User: The target is the bacterial PhnA protein, or possibly one domain of it: MFWRIITHTCGHRERISADGPYVVVEQRLRKARQSMCDSCTGHVNRWDNKLLGFCDLWGTQRQCDQAEPIRRRALNRVDALARHARIGEQDAFAVLRRQILHRDDAAWWIEHRDDAVEILAQNIEL

The starting binder is a nanobody: QVQLVETGGGLVQPGGSLRLSCTASGFTIKSSLLTWYRQAPGKQRELVAVIGASGSNTNYTDSVRGRFTISRDNTKNMVYLQMNSLKPEDTAVYYCNVFLRSSWGQGTQVTVSS

Backbone model:
């Protein structure tokens, strides 16, 4: 098992696997050098999501950090769908958006990373 | 396989009534917001009626309010549109839809003519 040490844009260092084809490894290292470490990424994601109106997540720190991009993608998907809303669907999208912003269970987001929007769309009352 | 099938259309005289049905298969409509739309030839598809998950919250476009009633039967996996006091302006293909479903059924033709 081979390792390379890289420095992220945030200044933190990380040991990254260098196993695999040269082109794939070089792309992995280049991407890592151009990004923040996982800890700093989690902090920025949480702050950005607070600015968008998300509630604070409940769970372990690892669960919350993992859930932040998941719930962000769900919100982005709902906003994209709402741009093409059928006449009469605007209030339903507003309710769905509010439910995404207030779903605070990090473990739930992790479990439902692929179907969260569909599940939250059930039981909508206008 | 997920399908929505509209039935109950037909030819009716002005002032008459029809009951449209929408049958869902491959999924349950329980907990879903359900909508009827219609499309007359050469016109955009328009909203007719909407019913919330519980069945108690309904709304209608102004031109049908008081004449049409949307309802649901979750045990039969169906949604209905009762159309009374039909007018020639109600002539259209009627479609049902489920919130967040992108596909349309074939619809059911309603023709109101003397």
């Amino acid at each position: 098992m081979f390792w390379r040490i890289i420095t992220h844009t945030c200044g933190h260092r990380e040991r990254i696997s260098a196993d695999g084809p040269y082109v794939v490894v070089e792309q992995r290292l280049r991407k890592a050098r151009q990004s923040m470490c996982d800890s700093c990424t989690g902090h920025v994601n949480r702050w950005d999501n607070k600015l968008l109106g998300f509630c604070d997540l409940w769970g372990t720190q690892r669960q919350c950090d993992q859930a932040e991009p998941i719930r962000r993608r769900a919100l982005n998907r709902v906003d994209a769908l709402a741009r093409h809303a059928r006449i009469g669907e605007q209030d339903a999208f507003a309710v769905l958006r509010r439910q995404i912003l207030h779903r605070d269970d990090a473990a739930w987001w992790i479990e439902h990373r692929d179907d969260a929007v569909e599940i939250l769309a059930q039981n909508i009352e206008l | 396989q997920v399908q929505l099938v509209e039935t109950g259309g037909g030819l009716v005289q002005p002032g008459g009534s029809l009951r449209l049905s929408c049958t869902a298969s491959g999924f349950t409509i329980k907990s879903s917001l359900l909508t009827w739309y219609r499309q007359a030839p050469g016109k955009q598809r328009e909203l007719v009626a909407v019913i919330g998950a519980s069945g108690s919250n309904t709304n209608y476009t102004d031109s049908v309010r008081g004449r049409f009633t949307i309802s649901r039967d979750n045990t039969k996996n169906m949604v209905y549109l009762q159309m009374n006091s039909l007018k020639p302006e109600d002539t259209a293909v009627y479609y049902c839809n489920v919130f967040l479903r992108s596909s349309w059924g074939q619809g059911t033709q309603v023709t109101v003519s003397s």

Where do they meet?

Reply: The target offers a largely nonpolar helical patch, including Ala92, Phe93, Leu96 and Ala121, along with a loop carrying Arg86 and a tail running from Gln122 to Leu126. Numbering is sequential along each chain, not by an antibody scheme. The structures and every effect on binding described here come from computation rather than experiment.

User: What happens with glutamate in place of the binder's Leu33, a CDR1 residue resting against target Leu126?

Reply: Predicted binding is much weaker, and the mutant has no reliable placement on the target. A charged group is probably a poor partner for that greasy leucine.

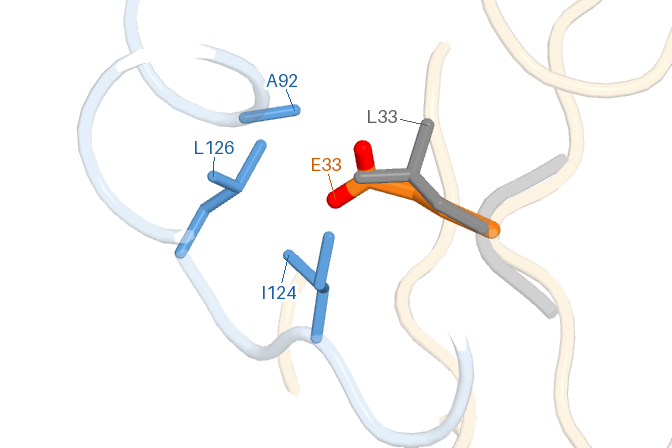
Glutamate replacing Leu33 near Ala92, Ile124 and Leu126, laid onto the starting pose, with the old side chain gray, the new one orange and target residues blue. These views use one predicted model apiece and draw its polar contacts as dashes; a bond that most other predictions lack is treated as absent in the text.

User: In CDR2, Gly52 grazes target Ile124 and Glu125, while Ala53 sits against target Asn123 and forms a backbone hydrogen bond with Ile124. What about glutamine in place of Gly52 and methionine in place of Ala53?

Reply: The pair is expected to hurt, and the modelled pose becomes uncertain. Larger side chains may crowd the close approach to the tail, though either change could be responsible.

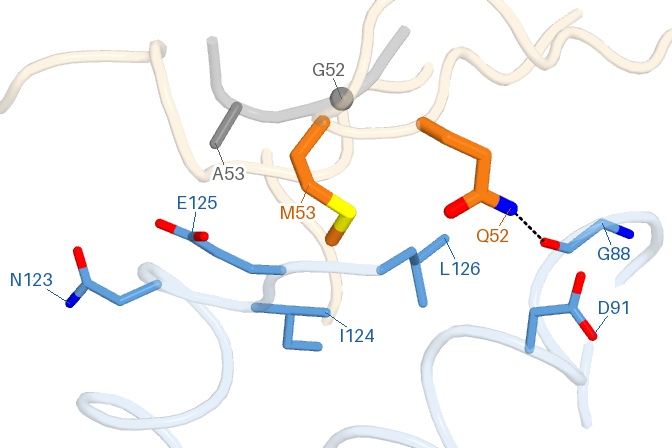
Gln52 and Met53 beside target Asn123, Ile124 and Glu125.

User: How about aspartate in place of Leu33, the partner of target Leu126, with lysine in place of CDR3's Asn97, which brushes target Arg86?

Reply: Binding is predicted to be far weaker, with no dependable pose. Aspartate may share glutamate's problem, and lysine could be repelled by the arginine.

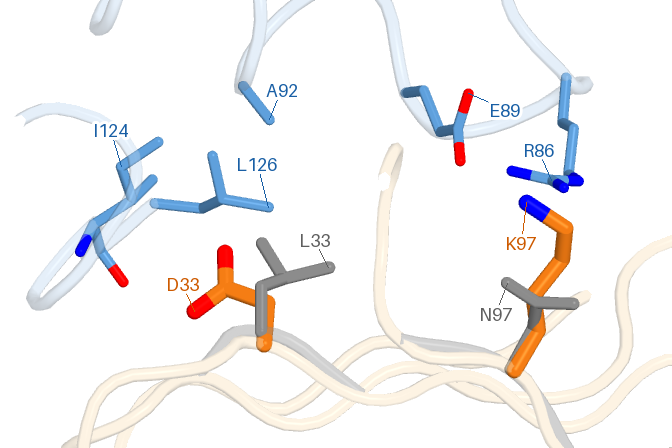
Asp33 and Lys97 with target Arg86, Ala92 and Leu126.

User: Suppose serine goes in place of Gly52, at the edge of the tail, and histidine in place of CDR3's Leu100, which contacts target Phe93, Leu96 and Ala121?

Reply: That is expected to hurt badly, and no clear arrangement emerges. A polar ring plausibly suits this nonpolar patch less than leucine, but the serine may contribute too.

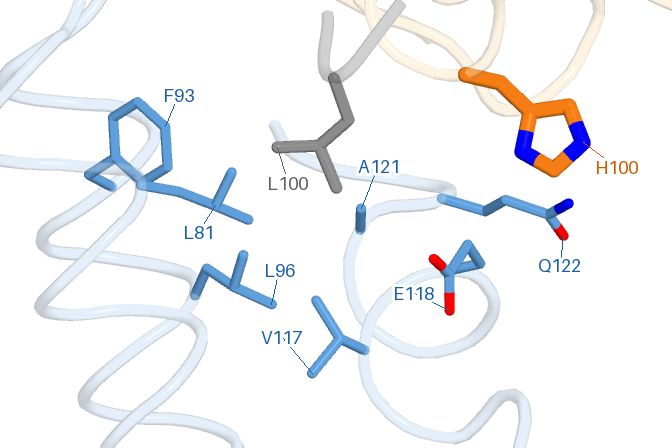
Histidine at binder position 100, near target Phe93, Leu96 and Ala121.

User: The binder's Phe99 nestles among target Glu89, Ala92, Phe93, Leu96, Ala121 and Ile124. What of tyrosine in place of Phe99, plus threonine in place of Asn97 next to target Arg86?

Reply: Predicted binding weakens, and the docking is uncertain. Tyrosine's hydroxyl may lack room or a partner in that hollow, although its effect cannot be separated from the threonine's.

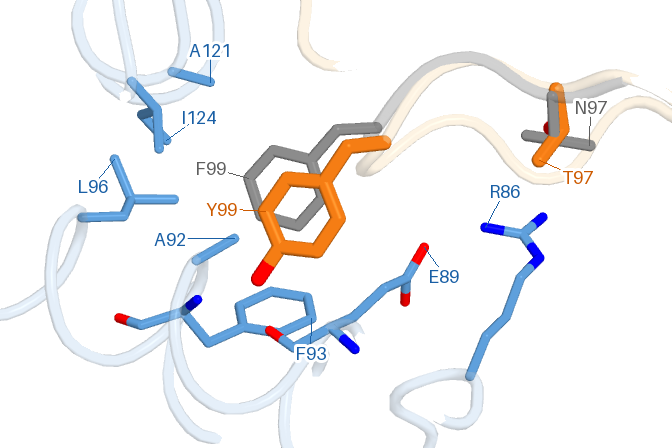
Tyr99 and Thr97 among target Arg86, Phe93, Leu96 and Ile124.

User: CDR2's Asn57 hydrogen-bonds to target Glu125, and CDR3's Ser102 only skims target Arg86. What follows from serine in place of Asn57 and proline in place of Ser102?

Reply: Together they are expected to help, so this mutant becomes the working design. Ser57 keeps the Glu125 bond and also meets target Leu126, through packing and a hydrogen bond to its backbone. Pro102's backbone bonds to Arg86. Elsewhere, binder Leu33 reaches target Ala92 and binder Val50 reaches Leu126, while binder Ser31 loses touch with target Gln122. The shorter serine may let the tail settle closer, and proline may stiffen CDR3, but neither earns the credit alone.

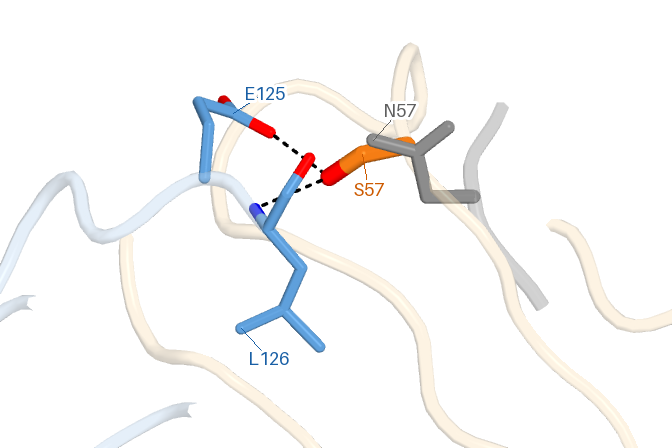
Serine replacing Asn57 beside target Glu125 and Leu126.

User: Binder Asn97 now lies against target Arg86 and hydrogen-bonds to it. What does serine in place of Asn97 do?

Reply: Predicted binding is stronger, and the serine joins the working design. It still touches Arg86, though without the hydrogen bond in this model, and binder Leu100 gains contact with target Leu96. A smaller residue may let CDR3 seat better, but the contacts offer only a partial explanation.

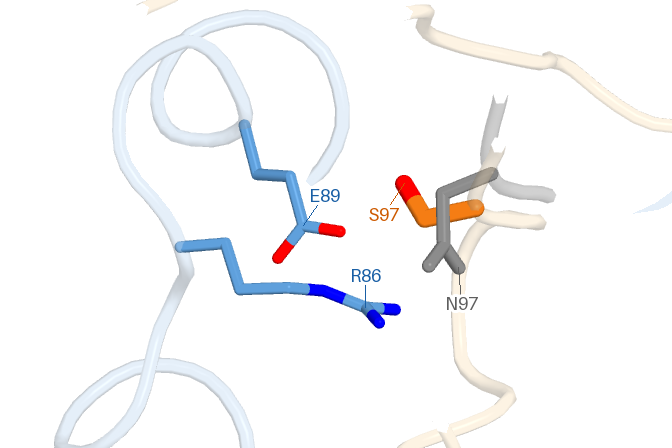
Serine replacing Asn97 near target Arg86 and Glu89.

User: And threonine in place of Ser97, against target Arg86, with aspartate in place of Phe99 in the helical hollow?

Reply: A large loss of binding is predicted, and the binder has no trustworthy pose. The likelier cause is trading a broad nonpolar ring for a short acid near target Glu89, though threonine may add to it.

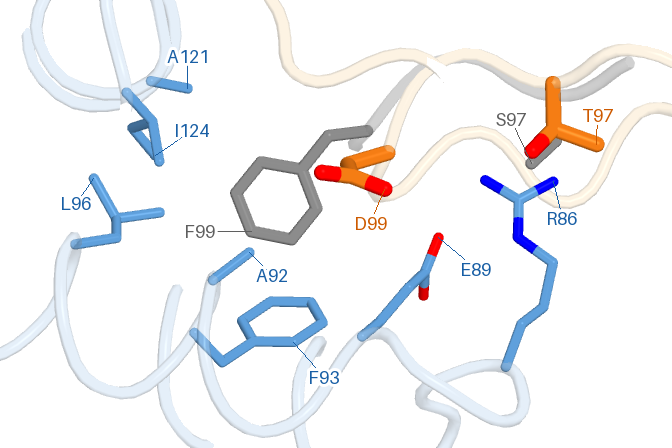
Asp99 and Thr97 with target Arg86, Glu89 and Phe93.

User: Binder Val98 in CDR3 bonds to target Arg86 through its backbone. What about isoleucine in place of Val98?

Reply: Predicted binding is essentially unchanged, so the working design keeps valine. The backbone bond persists, and binder Ser31 and Leu33 pick up contacts with target Gln122 and Ile124, respectively, to no evident benefit. The side chain at 98 seems to play little part in the interface.

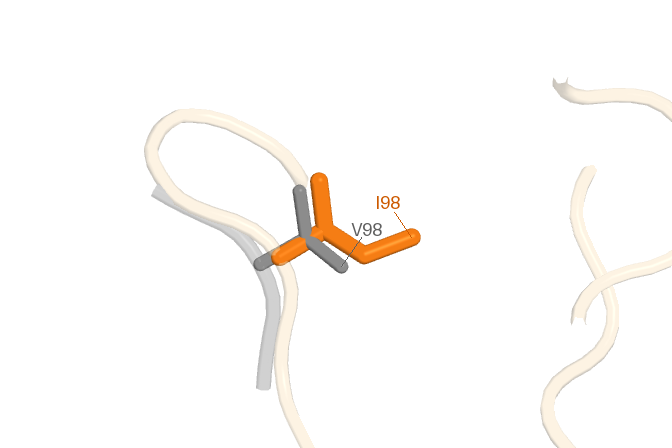
Isoleucine replacing Val98, with no target residue close enough to draw.

User: In CDR1, Ser31 holds target Asn123 by a backbone-to-backbone hydrogen bond and a second hydrogen bond, and Leu33 leans on target Leu126. What about asparagine in place of Ser31 and valine in place of Leu33?

Reply: This combination is expected to help, and both changes enter the working design. Asn31 keeps only the backbone bond, but Val33 fits against target Ala92, Ile124 and Leu126. Binder Ser32 gains a hydrogen bond to target Gln122, and binder Ala53 and Ser57 gain packing with Ile124 and Leu126, respectively. Compact valine may draw the tail closer, although asparagine's share is unknown.

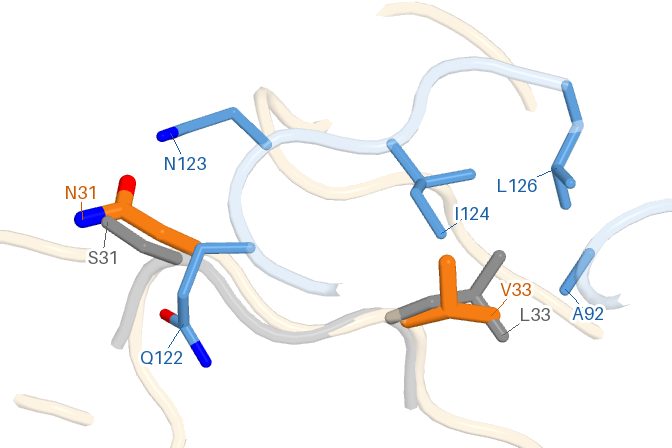
Asn31 and Val33 with target Ala92, Asn123, Ile124 and Leu126.

User: Binder Ser57 bonds to target Glu125 and the Leu126 backbone, and binder Pro102 to target Arg86. What if alanine goes in place of Ser57 and valine in place of Pro102?

Reply: Binding is predicted to be weaker. Ala57 still touches Leu126 but loses both hydrogen bonds, while Val102 preserves the backbone bond to Arg86. Binder Val50 loses Leu126, and binder Asn31 gains packing with target Asn123. The missing hydroxyl is a plausible cause, as is losing proline's rigidity.

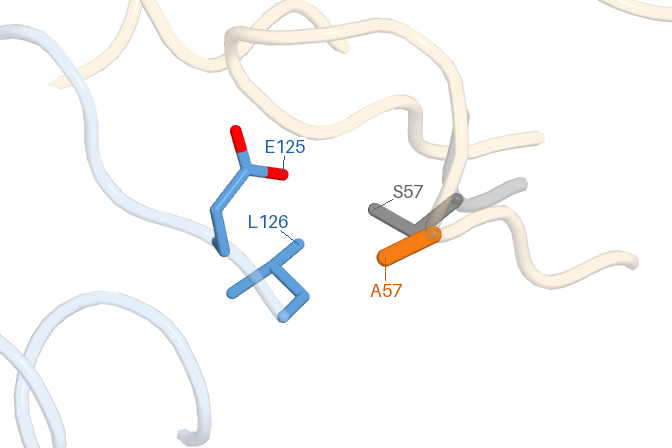
Alanine replacing Ser57 beside target Glu125 and Leu126.

User: Binder Ser97 and Pro102 both hydrogen-bond to target Arg86 in the working design, and Ser97 also presses against it. How do asparagine in place of Ser97 and serine in place of Pro102 fare?

Reply: Restoring these starting residues is expected to hurt. Asn97 bonds to Arg86 without the packing, Ser102 hardly reaches it, and binder Ser32 loses its bond to target Gln122. The hold on the arginine appears looser, consistent with the earlier preference for serine at 97.

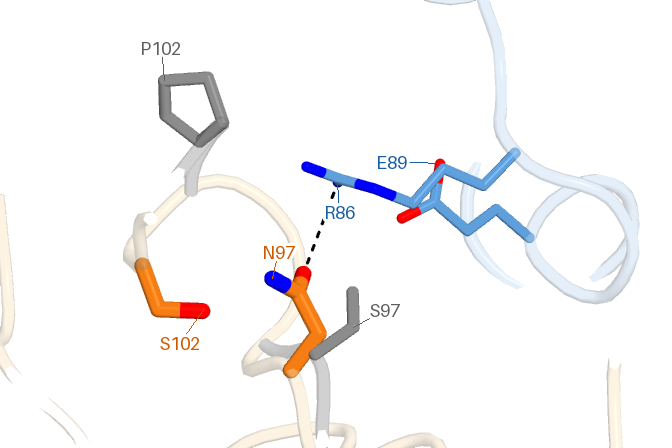
Asn97 and Ser102 near target Arg86 and Glu89.

User: What about asparagine in place of Ser57, which grips target Glu125 and Leu126, and threonine in place of Pro102, bonded to target Arg86?

Reply: The prediction is weaker binding. Asn57 retains the Leu126 contacts but misses Glu125, and Thr102 keeps the backbone bond to Arg86. Binder Ser32 and Val50 also lose target Gln122 and Leu126, respectively. Serine may be better sized to bridge both tail residues, though proline's removal could matter too.

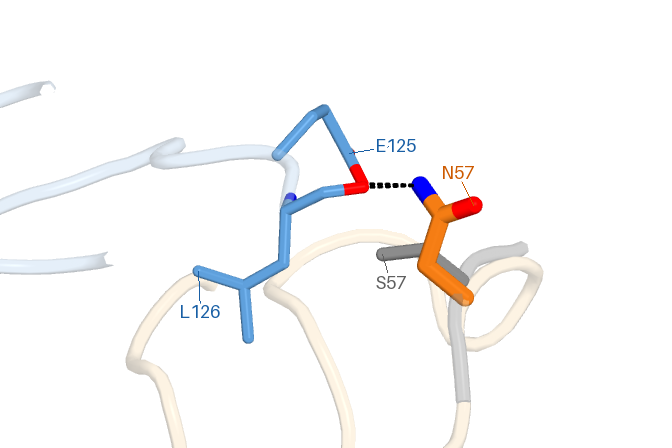
Asparagine replacing Ser57 next to target Glu125 and Leu126.

User: Binder Ala53 lies along target Asn123 and Ile124, and Ser57 along target Glu125 and Leu126. What happens with methionine in place of Ala53 and arginine in place of Ser57?

Reply: Predicted binding is far weaker, with no convincing pose. Arginine could in principle pair with Glu125, but one or both long side chains probably obstruct the snug fit along the tail.

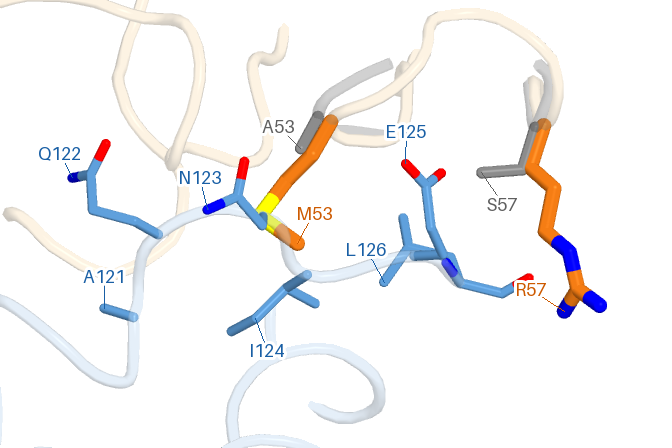
Met53 and Arg57 along target Asn123, Ile124, Glu125 and Leu126.

User: And alanine in place of Val33, which contacts target Ala92, Ile124 and Leu126?

Reply: That is expected to hurt greatly. Ala33 makes no consistent contact with the target, and new packing between binder Asn31 and target Asn123 does not compensate. A lone methyl group is probably too small to fill the space between helix and tail.

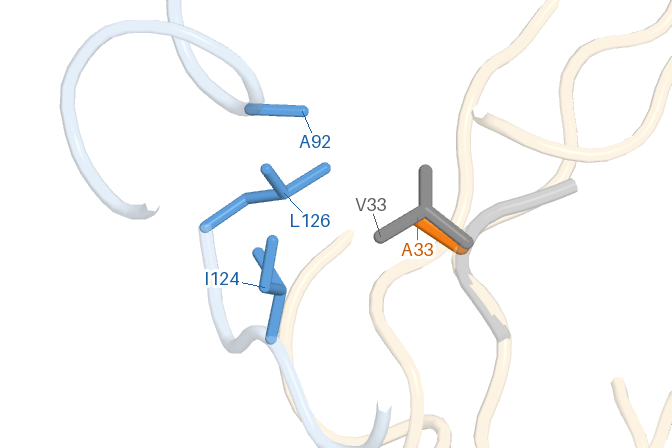
Alanine replacing Val33 near target Ala92, Ile124 and Leu126.

User: What about glutamine in place of Phe99, the ring surrounded by target Ala92, Phe93, Leu96 and their neighbours?

Reply: Predicted binding drops sharply, and the pose is no longer reliable. With this change isolated, the inference is more direct: a flexible polar amide cannot stand in for the nonpolar ring, even without a charge.

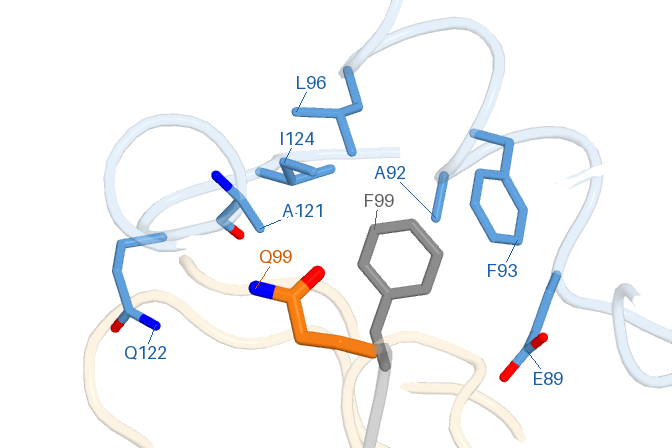
Glutamine replacing Phe99 among target Ala92, Phe93, Leu96 and Ile124.

User: Which design is best overall?

Reply: It is the working design with Asn31, Val33, Ser57, Ser97 and Pro102: QVQLVETGGGLVQPGGSLRLSCTASGFTIKNSVLTWYRQAPGKQRELVAVIGASGSSTNYTDSVRGRFTISRDNTKNMVYLQMNSLKPEDTAVYYCSVFLRPSWGQGTQVTVSS

Its predicted binding is much stronger than the starting nanobody's, with moderate confidence in the modelled interface.

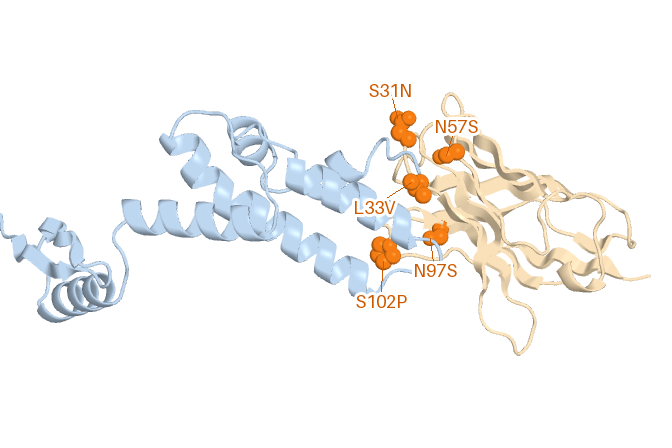
The whole final complex, with the target pale blue, the binder pale orange and side chains that differ from the start as orange spheres.

User: What does this target want from a binder?

Reply: The predictions favor a nonpolar core: phenylalanine at binder position 99 in the helical hollow, leucine at 100 beside it, and a medium-sized hydrophobic residue such as valine at 33, against target Ala92, Ile124 and Leu126.

Along the target's tail, they favor backbone hydrogen bonds from binder positions 31 and 53 and small CDR2 residues, with Ser54 and Ser57 bonding to target Glu125. Around target Arg86, they favor serine at 97 and backbone bonds from binder Arg101 and Pro102, supported by framework Tyr37 and Trp104.

The clearest things to avoid are an acid or an undersized side chain at 33 and a polar one at 99. Bulk at 52, 53 or 57, lysine at 97, histidine at 100 and replacing Pro102 also look unfavorable, though that evidence comes only from paired changes.